Client: My target is a DUF892 family protein from Halomonas, with this sequence: MTKTEMPMPACPPEMHARPSPADQPLSLTYDHESREMERYRGLALSFLPTRPHVSRLMATLGIECEQRLGALETLAEQLQRRHCLPVTLARRRVLAEQYRLHLFISDDAMASQTLSYALAFAQHSLQFSELMARHCQLTRLDALLARFVDGKRHECRLLEEVRDQTQRAAVGT

The starting nanobody is: QLQLVESGGGLVQAGGSMRLSCAASRNIRNFLMGWHRQAPGKQRELVAKITDDLPGYADSVKGRFTISRDNTKNTVYLQMNSLKVEDTAVYYCAALSLRNPEAYWGQGTQVTVSS

Co-folded model of the target and the binder:
């Protein structure tokens, strides 16, 4: 029954528990959206000095990730599966350091290449959400993931348009 | 809606140190904060950023510069050590809202590193 309380932030009792196969899409999606949020935030600052319109888009995409994280947290609480969201502040710090994208965009060629990478990552993120939605057995999570898919399709179209505009500007110069 | 004022720039000898401050007119907790610089004849570039006290640095300054912030003072700092002549630039503080896609810039502070 009782456990000795530790003074350090204790892991939830289920920290040693592995998510069931049915809960894995919830856990994996939460981790994925956390990484995408940090990636977009970094891109927003990288583009800010010379391409503020691109920076604004990246910041908006980061906000969309934060909103998706919030929706996952709400659903997890309603389903009594909060423990399936194991990303801690310490892990978020490690993830943020791992996604150190270009902090320094010096010219149009680098900007175009960075946008092409950003689009490729967004397309992989869309494919990830499509996969989670197809194999999700948890009711209500499948509906939420379908909304994520729709939003990410739109986000990919926006990134493609901006990448194309940047490529046209570079060639026409 | 957010005002940023840089201070602490000036003249310093190569190998020296300098600390820049960026005072914000209000709470910066919901902002992604960054330091940028613009050397003569070059485009403005991101030097360091900080989100949720998680810093990041351009390769050219890693190990020499440290970004930090004090949310109780609404201030972001850039500690610059082992300064080189090529660090000579106008340094700008920037803030990007994490709640809407609005950006704010300070007026800049000149840093001149002499040999």
């Amino acid at each position: 029954m009782t456990k000795t309380e530790m003074p350090m932030p204790a892991c939830p009792p289920e920290m040693h528990a592995r998510p069931s196969p049915a809960d894995q899409p919830l856990s994996l999606t939460y981790d994925h959206e956390s990484r995408e949020m940090e990636r977009y935030r970094g891109l927003a600052l990288s583009f800010l000095p010379t391409r503020p319109h691109v920076s604004r888009l990246m910041a908006t995409l980061g906000i969309e990730c934060e909103q998706r994280l919030g929706a996952l947290e709400t659903l997890a609480e309603q389903l009594q599966r909060r423990h399936c969201l194991p990303v801690t502040l310490a892990r978020r710090r490690v993830l943020a350091e791992q996604y150190r994208l270009h902090l320094f965009i010096s010219d149009d060629a680098m900007a175009s290449q960075t946008l092409s990478y950003a689009l490729a990552f967004a397309q992989h993120s869309l494919q990830f959400s499509e996969l989670m939605a197809r194999h999700c057995q948890l009711t209500r999570l499948d509906a939420l993931l379908a909304r994520f898919v729709d939003g990410k399709r739109h986000e990919c179209r926006l990134l493609e348009e901006v990448r194309d505009q940047t490529q046209r500007a570079a060639v026409g110069t | 809606q957010l005002q940023l004022v840089e201070s602490g720039g000036g003249l310093v000898q190569a190998g020296g140190s300098m600390r820049l401050s960026c005072a914000a007119s209000r709470n910066i907790r919901n902002f992604l904060m960054g330091w940028h610089r613009q050397a003569p004849g070059k485009q403005r570039e991101l030097v360091a950023k900080i989100t949720d006290d998680l810093p990041g640095y351009a390769d050219s300054v890693k190990g020499r510069f440290t970004i930090s912030r004090d949310n109780t003072k609404n201030t972001v700092y850039l500690q610059m050590n082992s300064l080189k002549v090529e660090d000579t630039a106008v340094y700008y503080c920037a803030a990007l809202s994490l709640r809407n896609p609005e950006a704010y810039w300070g007026q800049g502070t000149q840093v001149t590193v002499s040999s």

How does it sit on the target?

Consultant: It covers a largely helical patch and nearby loops. Numbering is sequential along each chain, with no antibody scheme. Binder L32 in CDR1 lies against target R41 and L45, and L54 in CDR2 against target R92 and R93. CDR3 reaches target R41, A44, L48, R56, A59 and E66, while the framework covers target L45, S46, L48, P49, T50 and F104. These structures, and every gain, loss or tie we discuss, are computed estimates, not measurements.

Client: The first round is P101Y, in CDR3, where the proline rests against target R56. What happens?

Consultant: It scores below the starting design, which remains the baseline, our best design so far. The tyrosine keeps target R56 and adds A59, T60 and I63, but binder L98 loses target R41. The large ring may gain its contacts at the expense of the rest of the loop.

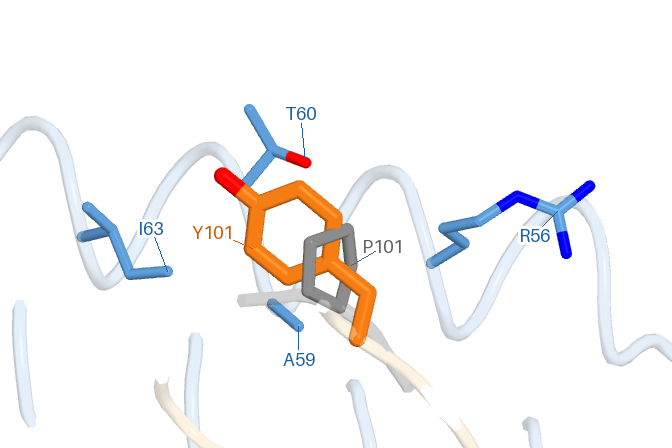
P101Y is shown with the old side chain in gray, the new one in orange, and target R56, A59, T60 and I63 in blue. Only one of the repeated predictions is pictured each time, with dashes for its possible hydrogen bonds; only those that persist from model to model count as bonds in the text.

Client: Binder R99, also in CDR3, forms a salt bridge with target E66. What does R99G do?

Consultant: The variant is inferior by the score. Glycine only grazes target I63, and the nanobody shifts position. Losing the charge pair could be responsible, as could the extra flexibility glycine gives a loop.

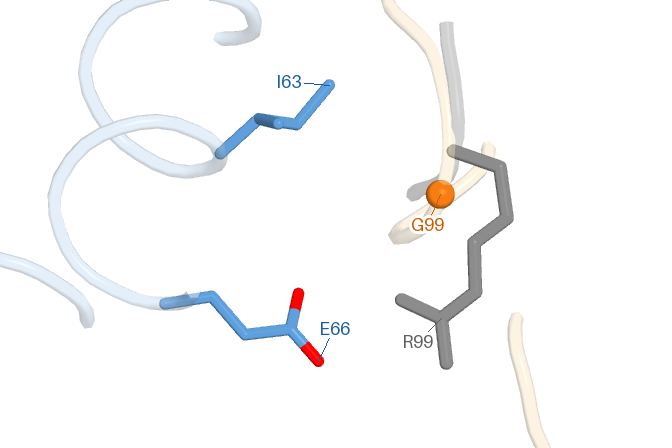
R99G is shown with target I63 and E66.

Client: Its neighbor L98 leans on target R41. How does L98D fare?

Consultant: It scores about level with the baseline and is not kept. The aspartate just brushes target R41 and I63, with no salt bridge. The pose moves, and binder L46 and A58 replace E45 against target F104. Putting an acid near an arginine does not ensure that they pair.

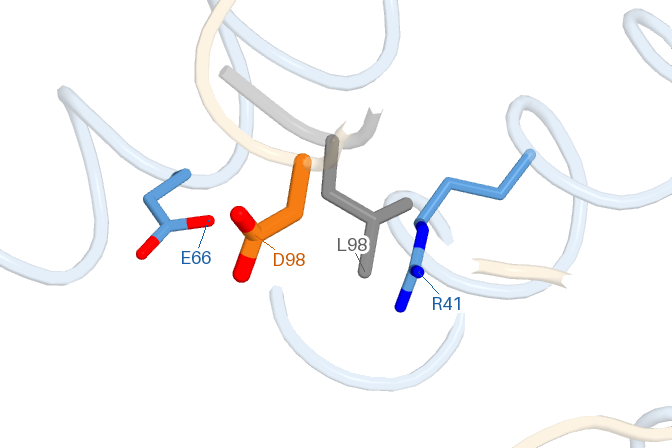
L98D appears with target R41 and E66.

Client: What about A103Y, toward the end of CDR3, where alanine sits against target L48?

Consultant: That scores below the baseline. Tyrosine retains target L48 and reaches P52 as well, so the contacts do not explain the drop. The space may simply suit a small side chain.

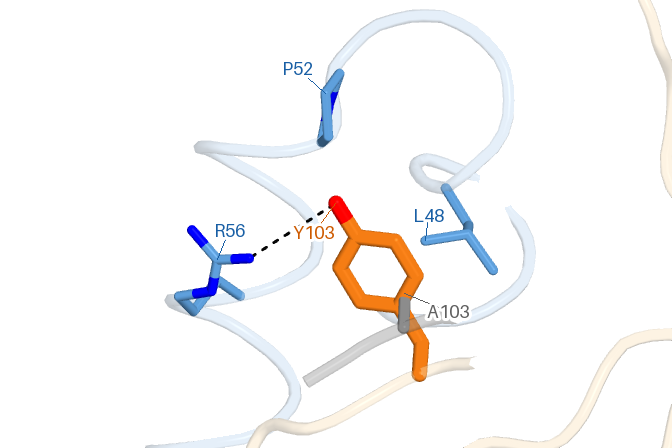
A103Y is drawn beside target L48, P52 and R56.

Client: In CDR1, L32 touches target R41 and L45. How does L32K compare?

Consultant: It is far inferior by the score, and the nanobody can no longer be placed reliably. A likely reason is that lysine brings positive charge toward target R41 while removing a branched hydrophobic partner for target L45.

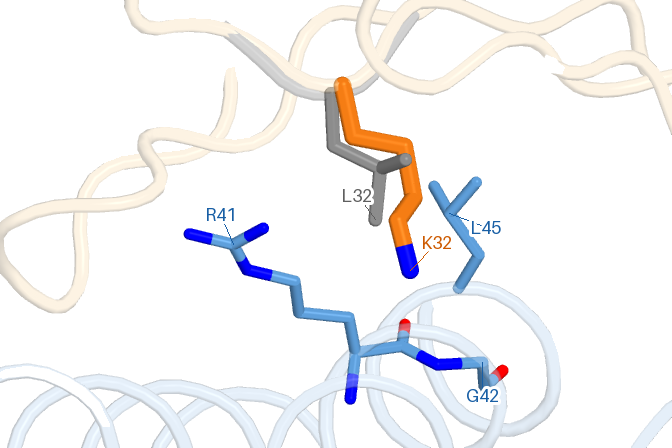
L32K is laid onto the earlier design's pose, with target R41, G42 and L45.

Client: Binder A58, in CDR2, makes only glancing contact with target L103. And A58D?

Consultant: The score is essentially unchanged, so alanine stays. Aspartate touches target L103 just as lightly, which suggests that this position is peripheral enough to tolerate a charge.

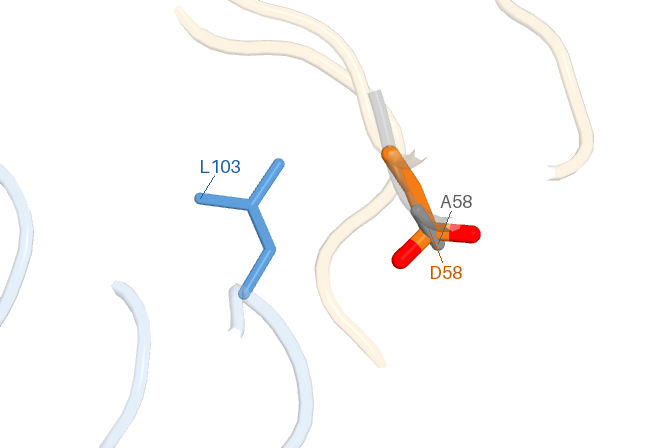
A58D is shown near target L103.

Client: T51, also in CDR2, just brushes target R41. What comes of T51V?

Consultant: It roughly ties with the baseline and is not carried forward. Valine makes faint contact with target E38 instead. Since it resembles threonine in shape but lacks the hydroxyl, that group probably contributes little in this design.

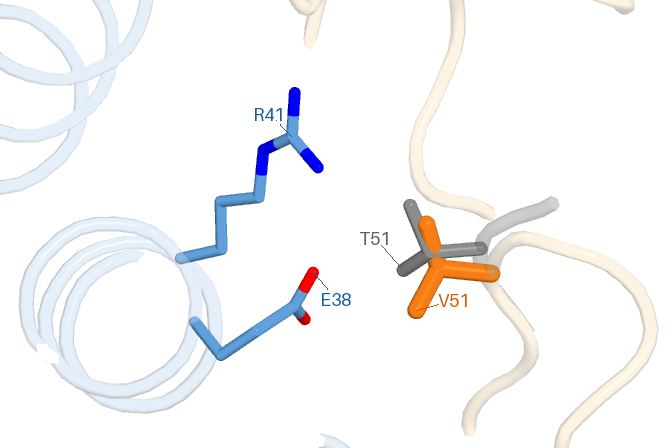
T51V appears with target E38 and R41.

Client: Back in CDR3, L96 nestles against target A44 and A59. What does L96F give?

Consultant: A score far below the baseline. No trustworthy pose emerges, so there are no new contacts to read. The space beside those two target alanines may be too tight for a rigid aromatic ring.

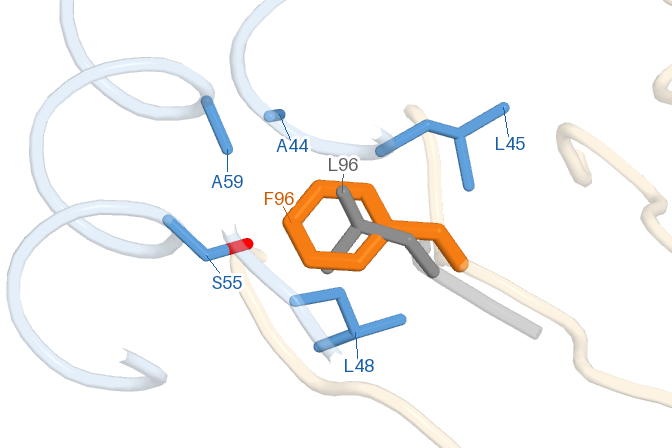
L96F is drawn with target A44, L45, L48, S55 and A59.

Client: Suppose binder T51, with its light touch on target R41, takes the substitution T51P?

Consultant: It scores about the same, and the baseline stands. Proline has no consistent target contact, although binder A58 gains target F104 and binder L96 gains target L48. Again, the threonine seems to supply little that is missed.

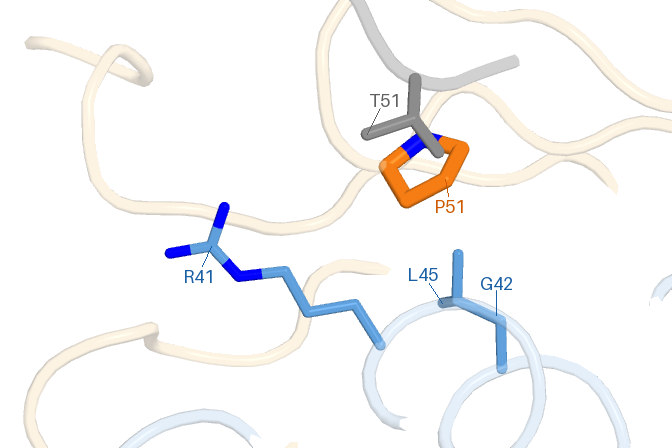
T51P is shown with target R41, G42 and L45.

Client: And T51D, replacing that same threonine at the edge of target R41?

Consultant: This one is superior by the score and becomes the baseline. Aspartate presses against target R41 and forms a salt bridge with it, while also coming close to the like-charged target E38. The attraction apparently outweighs the repulsion, and neither valine nor proline can offer such a pairing.

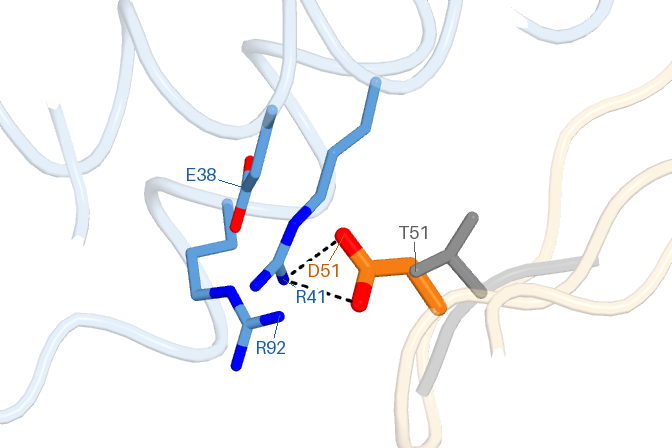
T51D is drawn among target E38, R41 and R92.

Client: With T51D in place, what about L54G? That CDR2 leucine lies along target R92 and R93.

Consultant: It scores below the new baseline. Glycine makes no lasting contact, and although binder D53 moves against target R92, the bridge from binder D51 to target R41 disappears. Leucine probably covers the hydrocarbon stems of the two arginines and helps hold CDR2 in position.

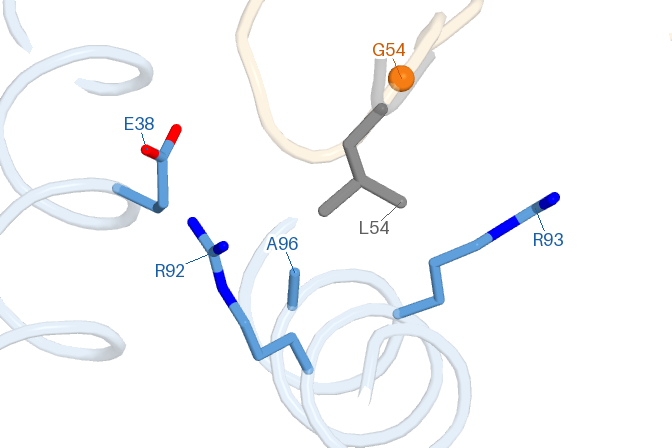
L54G appears with target E38, R92, R93 and A96.

Client: In this baseline, binder R99 only skims target I63. How does R99H turn out?

Consultant: It is inferior by the score, so arginine stays. Histidine skims target I63 too, while binder L46 and A58 take over from E45 at target F104. The contacts offer no clear cause. With the bridge to target E66 already absent, that bridge cannot be the whole reason the predictions prefer arginine.

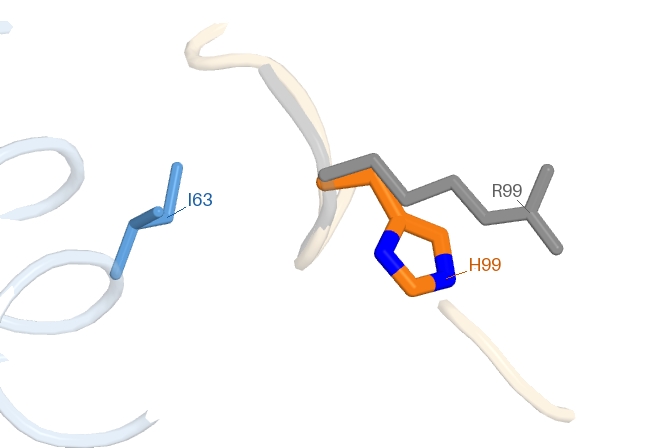
R99H is shown beside target I63.

Client: What happens with L96I, where the binder's leucine meets target A44 and A59?

Consultant: It scores above the baseline and is carried forward, giving T51D+L96I. Isoleucine keeps target A44 and trades A59 for L45 and L48, while binder L54 picks up target E38. Branching closer to the backbone seems to fit this hydrophobic patch better, without the bulk of phenylalanine.

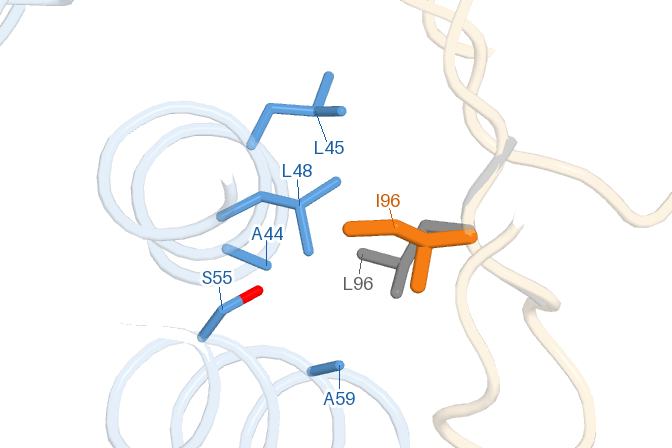
L96I is drawn with target A44, L45, L48, S55 and A59.

Client: Binder D51 still lies against target R41 and bridges to it. What does the reversal, D51T, do now?

Consultant: The two versions score about alike, and the baseline keeps aspartate. The restored threonine forms a hydrogen bond to target E38, which may make up for the lost bridge. Aspartate's earlier advantage thus appears to depend on context, since it is not evident once L96I is present.

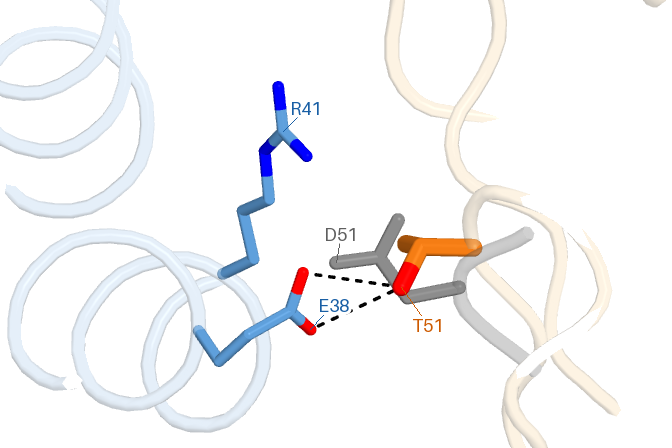
D51T appears with target E38 and R41.

Client: How about L32P, at the CDR1 leucine that rests on target R41 and L45?

Consultant: There is no real change in score, and leucine stays. Proline holds both contacts. Binder Q43 gains a hydrogen bond to target D108, binder D52 bridges to target R91, and binder L46 replaces E45 at target F104, but binder L54 loses target E38 and R93. Set beside lysine, this suggests that nonpolar character matters more here than exact shape.

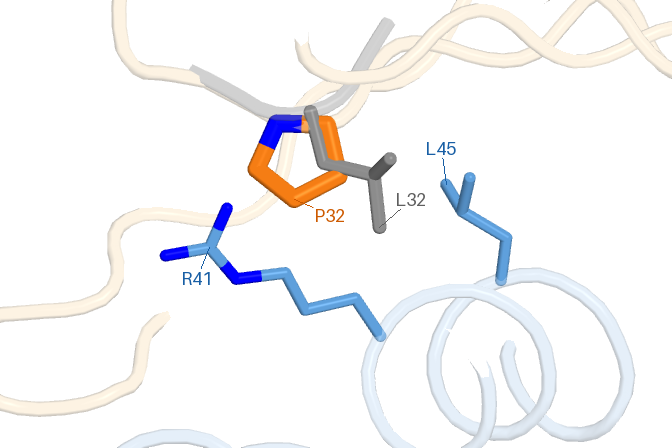
L32P is shown against target R41 and L45.

Client: Binder P101 now touches target R56 and also makes a backbone hydrogen bond to it. What does P101A bring?

Consultant: It is superior by the score and joins the baseline. Alanine settles against target A59 instead, while binder L46 loses target S46 and binder L54 loses target E38. The contacts alone do not account for the gain. Removing the proline ring may let CDR3 relax, without having to accommodate anything as large as tyrosine.

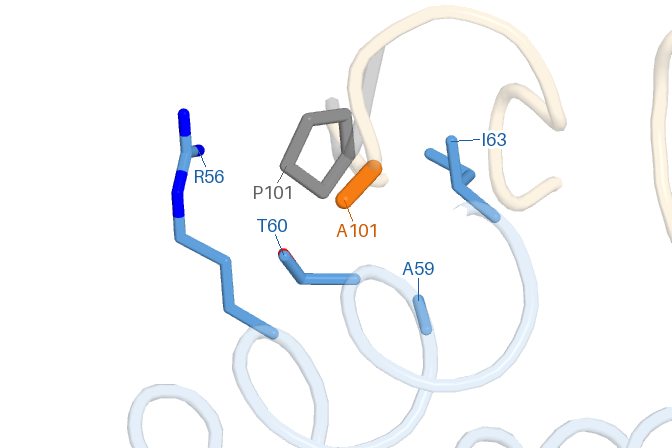
P101A is drawn with target R56, A59, T60 and I63.

Client: Which design comes out best overall?

Consultant: T51D+L96I+P101A, which scores far above the start and has a confidently predicted interface. Its sequence is: QLQLVESGGGLVQAGGSMRLSCAASRNIRNFLMGWHRQAPGKQRELVAKIDDDLPGYADSVKGRFTISRDNTKNTVYLQMNSLKVEDTAVYYCAAISLRNAEAYWGQGTQVTVSS

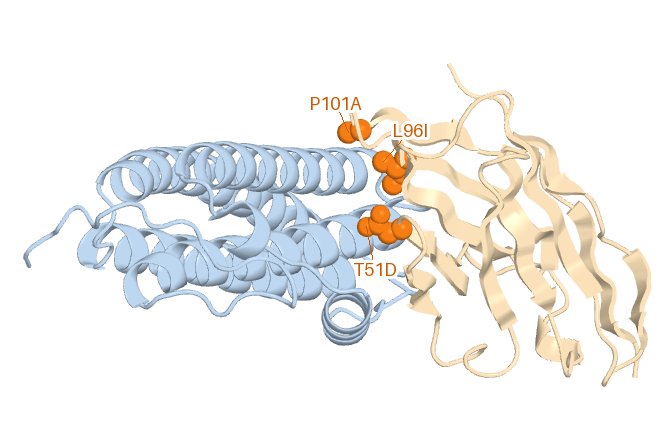
The final complex is shown with the target in pale blue, the binder in pale orange, and the side chains from T51D+L96I+P101A as orange spheres.

Client: So what does this target want from a binder?

Consultant: The predictions favor a closely fitted nonpolar center over target A44, L45, L48 and P49. Isoleucine does best among the residues tried at binder position 96, and leucine or proline serves at 32. Binder H36, R44, L46, K49 and W105 also cover this patch, though no round tests them. At binder positions 101 and 103, facing target A59 and L48, the preference is for small alanines.

Around that center, the target's arginines take both hydrophobic and acidic partners. Binder L54 is worth keeping against target R92 and R93. Binder D51 pairs with target R41, although threonine does about as well alongside I96. The final model also bridges binder D52 to target R92 and binder E102 to target R56, both untested. Arginine is favored at binder position 99, for reasons the contacts leave open.

For predicted binding, the main things to avoid in the binder are lysine at 32 and phenylalanine at 96, followed by tyrosine at 101 or 103, glycine at 54 or 99, and histidine at 99. On this surface, the predictions favor a side chain that fits over one that merely touches more.